# Editing a minibinder against a putative PBSX repressor

The target is a putative PBSX repressor from an unclassified Candidatus Accumulibacter.

Target sequence: MSDLDRVEIGGRIRQVRGDMTQKDFADRLGIGRTSVVRYEAGERSPDAEFIARAHAVLGIDPIWLLTGAGVGAPALTPEEYALLDNFRHSPPAAQKALKTTSDLLAQRDHPNGEAECA

Starting binder sequence: SRLDPDARIVRHNGNVLAVLRGRDKRGRPWVVAINTTRDRENDVYRVEIDVFDKNDESAEEPAVGAEFVVSADVPITEAWLRRQAQRYLDLVQ

Here is the predicted structure of the unmutated complex.
Amino acid sequence: MSDLDRVEIGGRIRQVRGDMTQKDFADRLGIGRTSVVRYEAGERSPDAEFIARAHAVLGIDPIWLLTGAGVGAPALTPEEYALLDNFRHSPPAAQKALKTTSDLLAQRDHPNGEAECA
Amino acid sequence: SRLDPDARIVRHNGNVLAVLRGRDKRGRPWVVAINTTRDRENDVYRVEIDVFDKNDESAEEPAVGAEFVVSADVPITEAWLRRQAQRYLDLVQ
Repeated sequence: MSDLDRVEIGGRIRQVRGDMTQKDFADRLGIGRTSVVRYEAGERSPDAEFIARAHAVLGIDPIWLLTGAGVGAPALTPEEYALLDNFRHSPPAAQKALKTTSDLLAQRDHPNGEAECA
Repeated sequence: SRLDPDARIVRHNGNVLAVLRGRDKRGRPWVVAINTTRDRENDVYRVEIDVFDKNDESAEEPAVGAEFVVSADVPITEAWLRRQAQRYLDLVQ
């Protein structure tokens, strides 16, 4: 991997980090903050674990991250990240309940205070 | 301590990454990474600055590190970034 490739990858990492600090981003991915600093600065090549975690946790396309080609993964907002993380750390029964509730709420689009009979 | 004239500045959606290189009096190369992240809820920039030895990639911690906030009214210009980088580069050794 060339120095130019590292610099370009680092720029894309900064872009996907968005409004998160390097500390919060590192904590979310379960890696050291200094690693994030060095990756973004182009002073260290991201390893496979970083790329896999970025994909699994944030939905970032590994091909786009490494090459800049193709369609980048849609960025999740911090609220969307939190919701997904909470789901993944919930027990299986709670996960099933959350999925059912989410399906029901999305189907309603316009919540109202009371159910009405026709 | 002396910063190189070149700076790498990446700006996206009001957020900044700046990477500046410099040398100490013995010619040892240093890297200063500056990150400003917009915190829209609190109307500040959250600033993270790290200075690390270019030749010691095994170090787990930067030689100098700082975290602070500034008002969102502060313009994050290249001149401002260079002043911060020089300030923290001067703290090595």

All structures and binding outcomes here come from computed models of the complex, not from measurements.

## Arginine 8 to isoleucine, leucine 17 to isoleucine, phenylalanine 52 to tyrosine, lysine 54 to arginine

The binder's Arg8 hydrogen-bonds to the target backbone at Val7, Glu40 and Ala41. Its Leu17 rests on target Arg14 and Glu40, its Phe52 on target Val37 and Arg38, and its Lys54 pairs with target Glu43. Do these edits improve the binder?

It appears not; predicted binding worsens greatly. No reliable complex emerges, so the contacts cannot explain why.

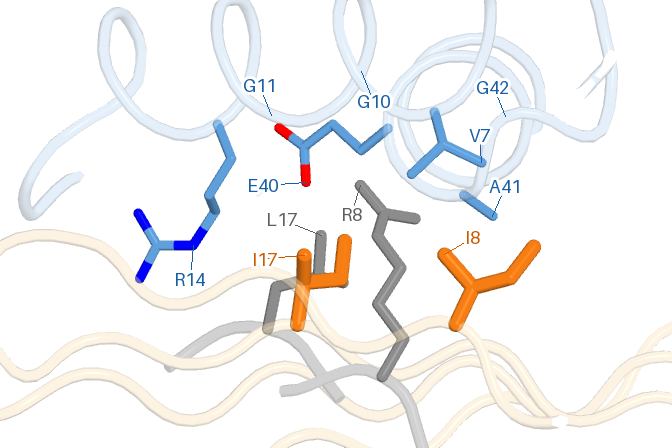
Arginine 8 and leucine 17 to isoleucine near target Val7, Arg14 and Glu40, with old side chains gray, new ones orange and target residues blue. Here and below, any dashes link polar atoms that lie close in one sampled model; a bond that most other predictions lack is treated as absent in the text.

## Valine 16 to tryptophan, threonine 37 to glutamine, glutamate 48 to lysine

The binder's Val16 grazes target Arg14, and its Thr37 lies against target Asp19 and Met20. Its Glu48 touches target Thr21 and Gln22 and hydrogen-bonds to nearby backbone. Does this candidate represent an improvement?

No, a large predicted regression, with no dependable binding position. Lys48 may be repelled by nearby target Arg33, though its effect is not isolated.

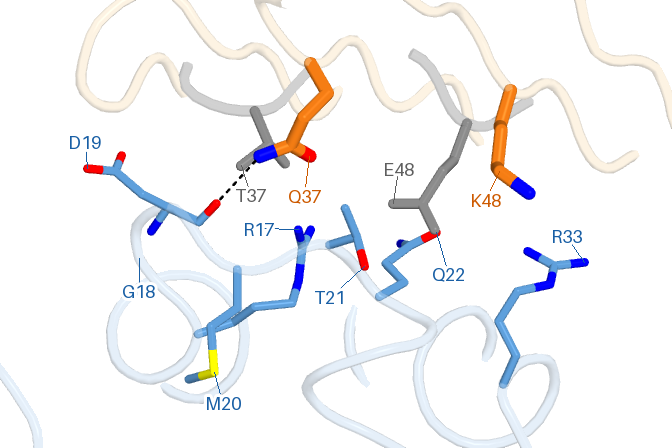
Threonine 37 to glutamine and glutamate 48 to lysine, near target Asp19, Gln22 and Arg33.

## Arginine 8 to aspartate, histidine 12 to serine, phenylalanine 52 to aspartate

The binder's Arg8 bonds to target backbone, its His12 touches target Gln15, and its Phe52 covers target Val37 and Arg38. Suppose someone swaps in these small polar residues. Is that an upgrade?

No, a steep predicted downgrade, and the binder's placement is uncertain. Aspartate plausibly makes a poor cover for the target's nonpolar Val37.

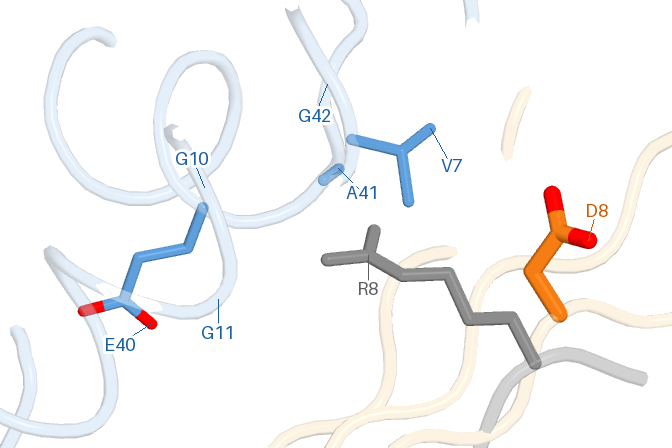
Arginine 8 to aspartate, near target Val7, Glu40 and Ala41.

## Arginine 21 to histidine, asparagine 35 to glutamine, phenylalanine 52 to lysine

The binder's Arg21 forms a salt bridge with target Glu43, its Asn35 hydrogen-bonds to target Arg14 and Arg17, and its Phe52 meets target Val37 and Arg38. What is the expected affinity change?

A large decrease, without a trustworthy model of the complex. Weakening the salt bridge and placing lysine beside a target arginine could both contribute.

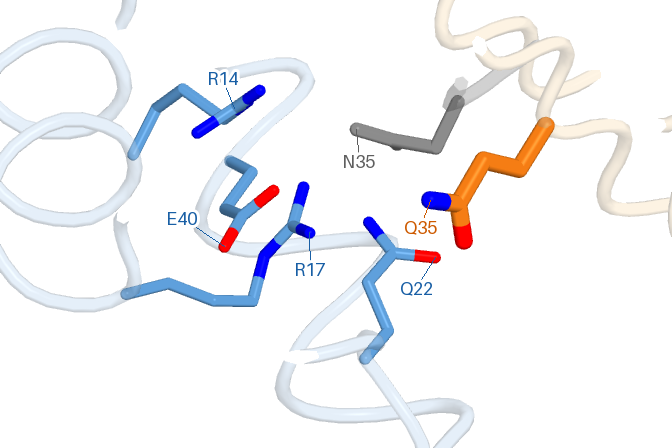
Asparagine 35 to glutamine, near target Arg14, Arg17 and Gln22.

## Arginine 8, histidine 12, arginine 21 and glutamate 67 to tyrosine

In order, these binder residues bond to target backbone, touch target Gln15, pair with target Glu43 and graze target Arg33. Do the tyrosines reduce affinity?

Yes, predicted affinity falls sharply. Binder Tyr8 keeps only the contacts with target Val7, and binder Tyr12 still meets target Gln15. The binder's Tyr21 loses the salt bridge, and its Tyr67 has no steady partner. Lost polar contacts and reduced packing around target Met20 to Gln22 may outweigh a new hydrogen bond from binder Thr37 to target Arg14.

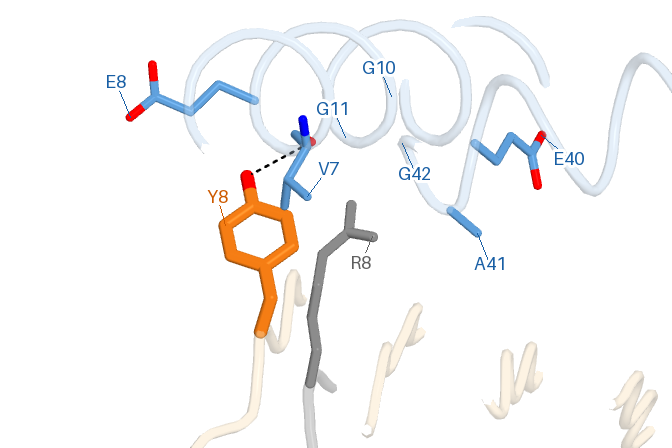
Arginine 8 to tyrosine, near target Val7, Glu40 and Ala41.

## Histidine 12 to tyrosine, aspartate 50 to glutamate, glutamate 60 to methionine

Binder His12 touches target Gln15, binder Asp50 forms a salt bridge with target Arg33, and the backbone of binder Glu60 bonds to target Thr34. Is the binder improved by these edits?

It appears not; modelled binding is far worse, with no clear docking arrangement. Glutamate keeps the charge at position 50, but its extra length may fit poorly.

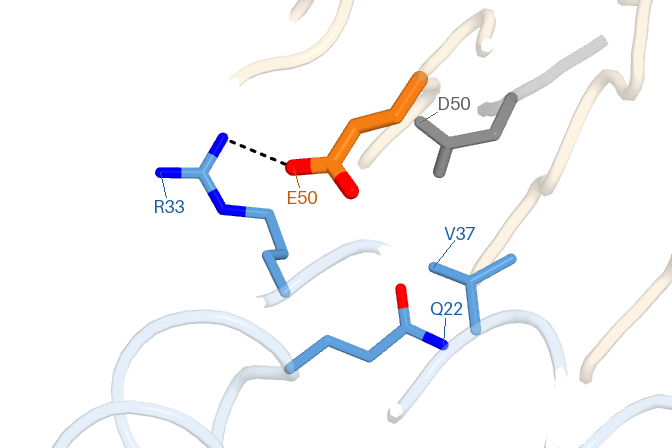
Aspartate 50 to glutamate, near target Arg33 and Val37.

## Arginine 8 to tyrosine, valine 16 to glutamate, threonine 37 to lysine, glutamate 60 to serine

The binder's Arg8 bonds to target backbone and its Val16 grazes target Arg14. Its Thr37 meets target Asp19 and Met20, and its Glu60 backbone bonds to target Thr34. Does this candidate represent better binding?

No, a severe predicted regression. The complex is too uncertain to reveal a cause.

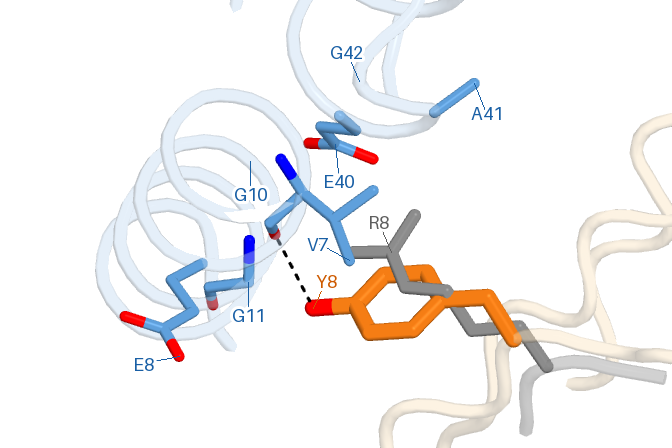
Arginine 8 to tyrosine, beside target Val7, Glu8 and Glu40.

## Asparagine 15 to glutamine, asparagine 35 to serine, proline 62 to leucine

Binder Asn15 hydrogen-bonds to target Gly18 and Asp19, and binder Asn35 to target Arg14 and Arg17. The binder's Pro62, in a loop, just reaches target Thr34. Would these swaps be an upgrade?

Yes, a predicted upgrade, and this becomes the best design so far. Binder Leu62 packs against target Thr34 and Val37, and the binder's Val16 backbone gains a bond to target Arg14. Binder Gln15 trades its hydrogen bonds for packing, while binder Ser35 keeps the bond to target Arg17. Leucine's nonpolar contact may help offset the lost bonds, but no edit can be credited alone.

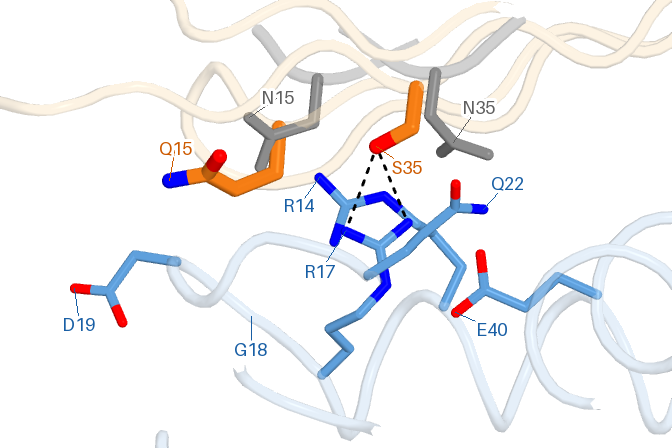
Asparagine 15 to glutamine and asparagine 35 to serine, near target Arg14, Arg17 and Asp19.

## Glutamine 15 to asparagine, serine 35 to aspartate, glutamate 48 to glutamine, valine 74 to threonine

Binder Gln15 lies against target Arg14, Gly18 and Asp19, and binder Ser35 bonds to target Arg17. The binder's Glu48 bonds to target backbone and here also pairs with target Arg33; its Val74 has no steady contact. How is affinity expected to change?

It increases, and all four edits join Leu62 in the best design so far. Binder Asp35 forms salt bridges with target Arg14 and Arg17, binder Asn15 recovers its hydrogen bonds, and binder Thr37 gains one to target Arg14. A carboxylate beside two arginines plausibly pays for its closeness to target Glu40 and for the contacts that binder Gln48 and Leu62 give up.

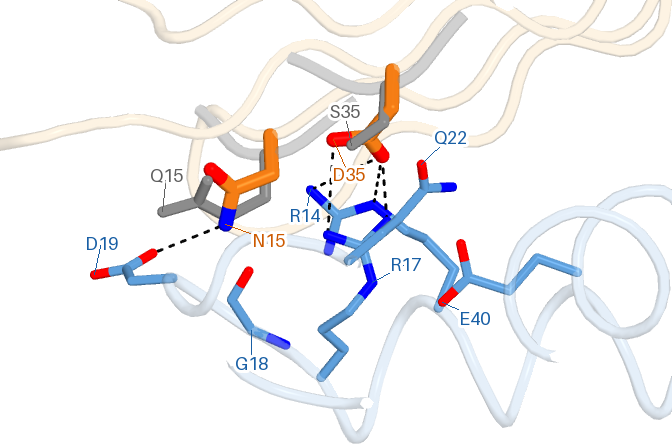
Serine 35 to aspartate and glutamine 15 to asparagine, near target Arg14, Arg17, Asp19 and Glu40.

## Threonine 37 to leucine, phenylalanine 52 to valine, leucine 62 to phenylalanine

Binder Thr37 now hydrogen-bonds to target Arg14 and Arg17. The binder's Phe52 covers target Val37, Arg38 and Glu43, and its Leu62 touches target Thr34. Do these edits reduce affinity?

No, predicted affinity seems steady, and the edits are not kept. Binder Leu37 loses the bonds but rests on target Asp19 and Thr21. Binder Val52 scarcely reaches target Val37 and Arg38, while binder Phe62 packs against both, perhaps compensating for the missing ring.

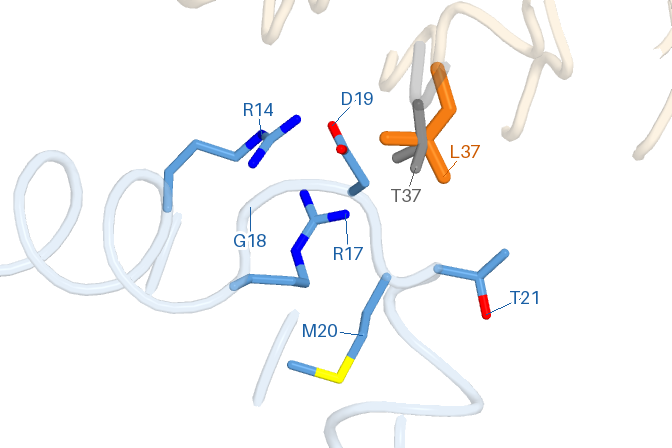
Threonine 37 to leucine, near target Arg14, Asp19 and Thr21.

## Threonine 37 to valine, aspartate 50 to asparagine, glutamate 57 to arginine, alanine 59 to valine

Binder Thr37 bonds to target Arg14 and Arg17, and binder Asp50 pairs with target Arg33. The binder backbone at Glu57 and Ala59 bonds to target Arg44 and Arg38, respectively. Is this binder improved?

It appears not; predicted binding worsens. The hydrogen bonds at binder positions 37, 57 and 59 disappear, and binder Asn50 holds target Arg33 without a salt bridge. Together, the edits probably loosen the grip on the target's arginines.

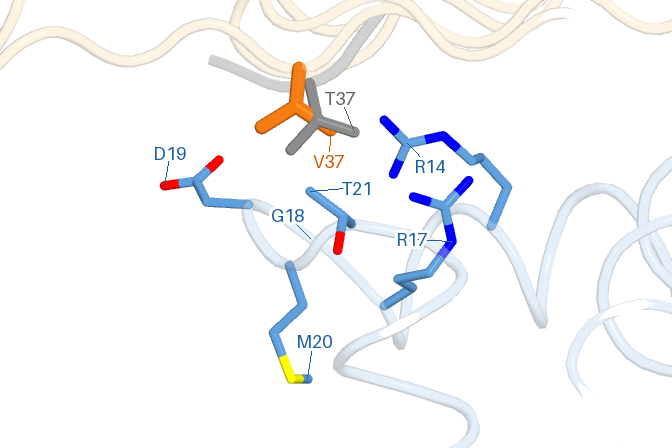
Threonine 37 to valine, near target Arg14, Arg17 and Asp19.

## Arginine 8 to leucine, asparagine 15 to arginine, threonine 37 to leucine, glutamate 60 to lysine

The binder's Arg8 bonds to target Glu40 and Ala41, its Asn15 to target Gly18 and Asp19, and its Thr37 to target Arg14 and Arg17. Its Glu60 brushes target Thr34. Does this candidate represent an improvement?

No, a large predicted regression, leaving no credible binding position. The binder's Arg15 and Lys60 may bring unwelcome positive charge to an arginine-rich surface.

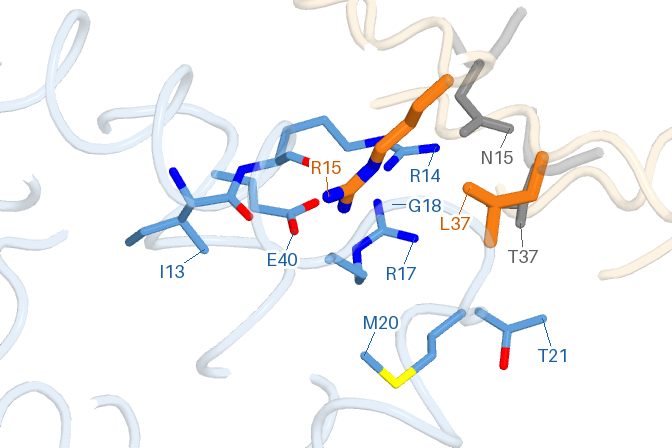
Asparagine 15 to arginine and threonine 37 to leucine, near target Arg14, Arg17 and Gly18.

## Arginine 8 to threonine, leucine 17 to phenylalanine, glutamine 48 to threonine, alanine 63 to proline

The binder's Arg8 bonds to target backbone, and its Leu17 rests on target Arg14 and Glu40. Its Gln48 skims target Gln22 and Arg33, and its Ala63 has no steady partner. Would swapping these be an upgrade?

No, the prediction is more of a wash, and the candidate is set aside. Binder Thr8 loses the backbone bonds, but binder Phe17 also reaches target Ala41 and binder Val10 meets target Gly11. The extra packing may balance the loss.

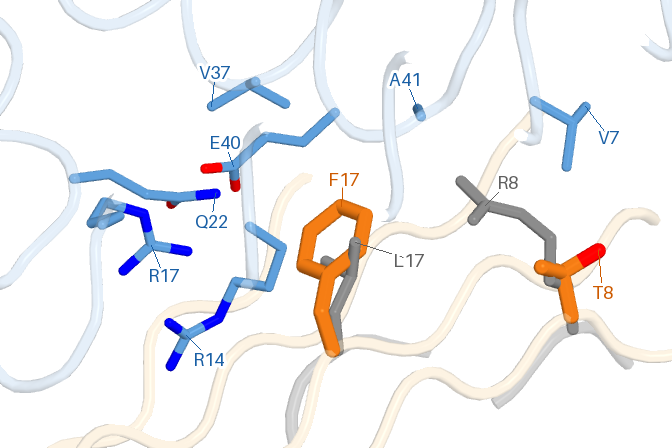
Leucine 17 to phenylalanine and arginine 8 to threonine, near target Val7, Arg14 and Ala41.

## Arginine 8 to glutamine, leucine 17 to glutamate, arginine 21 to lysine, glutamate 61 to glutamine

Binder Arg8 and Leu17 both contact target Glu40. The binder's Arg21 pairs with target Glu43, and its Glu61 backbone bonds to target Arg38. What affinity change is expected?

A large decrease, with no reliable structure to inspect. One possibility is that binder Glu17 puts negative charge into a packing site beside target Glu40.

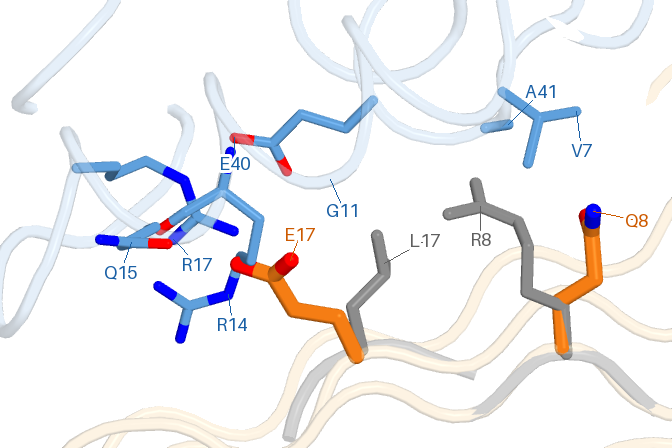
Leucine 17 to glutamate and arginine 8 to glutamine, near target Val7, Arg14 and Glu40.

## Histidine 12 to aspartate, leucine 17 to phenylalanine, threonine 36 to valine, leucine 62 to proline

The binder's His12 touches target Gln15, its Leu17 and Thr36 contact target Arg14, and its Leu62 meets target Thr34. Do these edits lower affinity?

No, computed affinity seems steady, and the best design so far stands. Binder Phe17 again reaches target Ala41, and binder Asn13 bonds to target Asp19. Such gains may offset lost hydrogen bonds at binder positions 36 and 37 and reduced contact at 12 and 62.

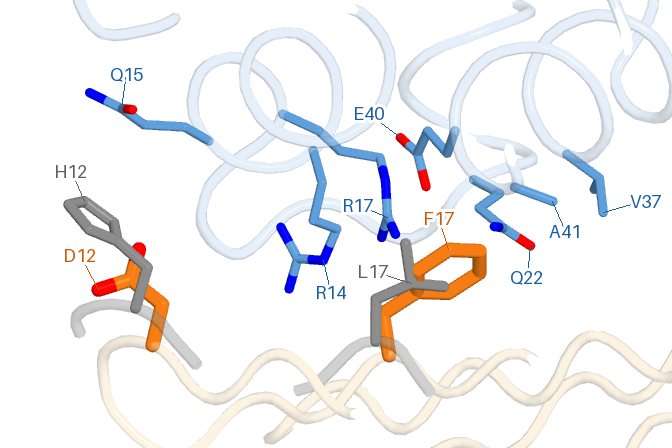
Leucine 17 to phenylalanine and histidine 12 to aspartate, near target Gln15, Glu40 and Ala41.

## Arginine 8 to serine, histidine 12 to alanine, glutamate 61 to proline

The binder's Arg8 bonds to target Glu40 and Ala41, its His12 touches target Gln15, and its Glu61 backbone bonds to target Arg38. Do these edits improve the binder?

It appears not; predicted binding hardly changes, and they are not kept. All those contacts vanish without replacement, suggesting that they are dispensable in this design.

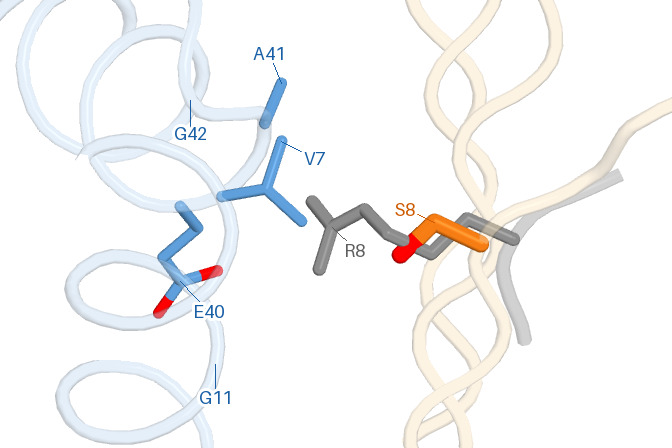
Arginine 8 to serine, near target Val7, Glu40 and Ala41.

## Threonine 37 to isoleucine, aspartate 56 to proline, glutamate 61 to glutamine

Binder Thr37 bonds to target Arg14 and Arg17, while the binder backbone at Asp56 and Glu61 holds target Arg38. Does this candidate represent an improvement?

No; modelled binding is neither better nor worse, so nothing carries forward. Binder Ile37 lies against target Asp19 and Thr21, perhaps making up for threonine's bonds. Binder Pro56 loses its bond, but binder Gln61 keeps its own, which uses only the backbone.

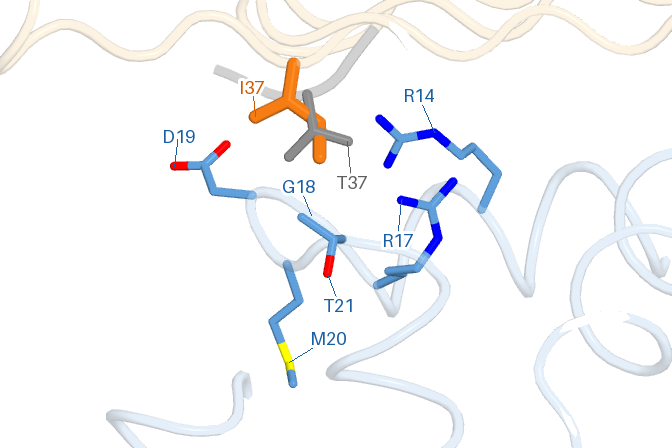
Threonine 37 to isoleucine, near target Arg14, Asp19 and Thr21.

## Leucine 17 to proline, alanine 33 to leucine, phenylalanine 52 to glutamine

The binder's Leu17 rests on target Arg14 and Glu40, its Ala33 grazes target Val37, and its Phe52 covers target Val37, Arg38 and Glu43. Suppose someone makes these swaps. Is that an upgrade?

No, a major predicted downgrade. Binder Leu33 gains packing against target Val37 and Ala41, but binder Pro17 retains only target Arg14, and binder Gln52 only target Arg38. Proline, lacking a backbone NH, may distort its strand, consistent with the hydrogen bonds lost at binder Asn15 and Thr36.

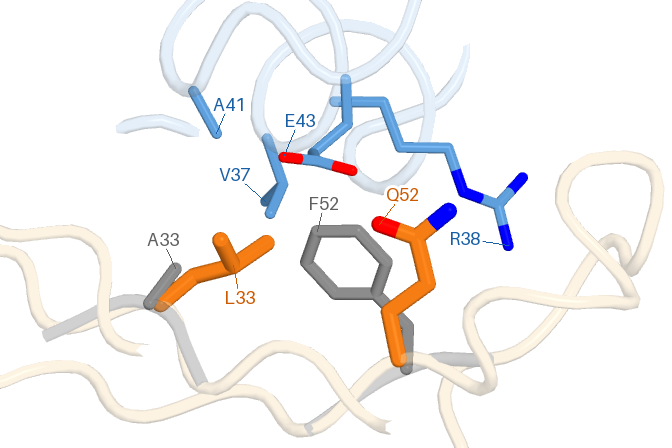
Phenylalanine 52 to glutamine and alanine 33 to leucine, near target Val37, Arg38 and Ala41.

## Histidine 12 to serine, valine 16 to tyrosine, arginine 38 to serine

Binder His12 touches target Gln15, while binder Val16 and Arg38 only brush target Arg14 and Asp19, respectively. What is the expected affinity change?

None to speak of, and the edits are not kept. All three new side chains make only glancing contact, suggesting that these positions are peripheral.

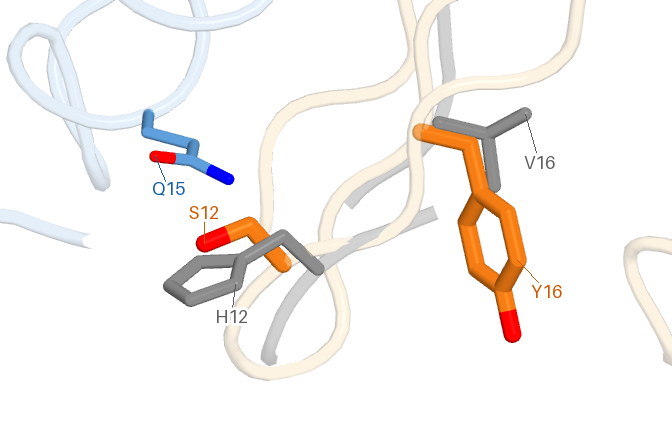
Histidine 12 to serine and valine 16 to tyrosine, with target Gln15.

## What this target wants from a binder

The best design overall has this sequence: SRLDPDARIVRHNGNVLAVLRGRDKRGRPWVVAIDTTRDRENDVYRVQIDVFDKNDESAEELAVGAEFVVSADTPITEAWLRRQAQRYLDLVQ

It carries asparagine 35 to aspartate, glutamate 48 to glutamine, proline 62 to leucine and valine 74 to threonine. Its interface is confidently modelled, and it is predicted to bind better than the start.

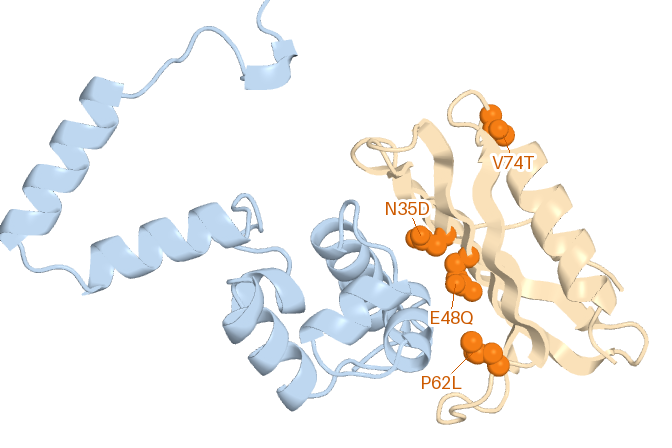
The final complex, with the target pale blue, the binder pale orange and side chains that differ from the start as orange spheres.

Because the edits come in groups, preferences at single positions are inferences. The predictions favor short acidic side chains facing the target's arginines: binder Asp35 for target Arg14 and Arg17, and binder Asp50 for target Arg33. They also favor keeping binder Asn15 for hydrogen bonds and binder Arg21 opposite target Glu43.

For packing, they favor leucine or phenylalanine at binder position 17 and nonpolar cover over target Val37 and Arg38, from binder Phe52 or possibly Phe62. Binder position 37 tolerates threonine, leucine or isoleucine, and positions 8 and 12 tolerate small residues. The predictions argue against proline or glutamate at binder position 17, charged or strongly polar residues at 52, and added positive charge near the target's arginines.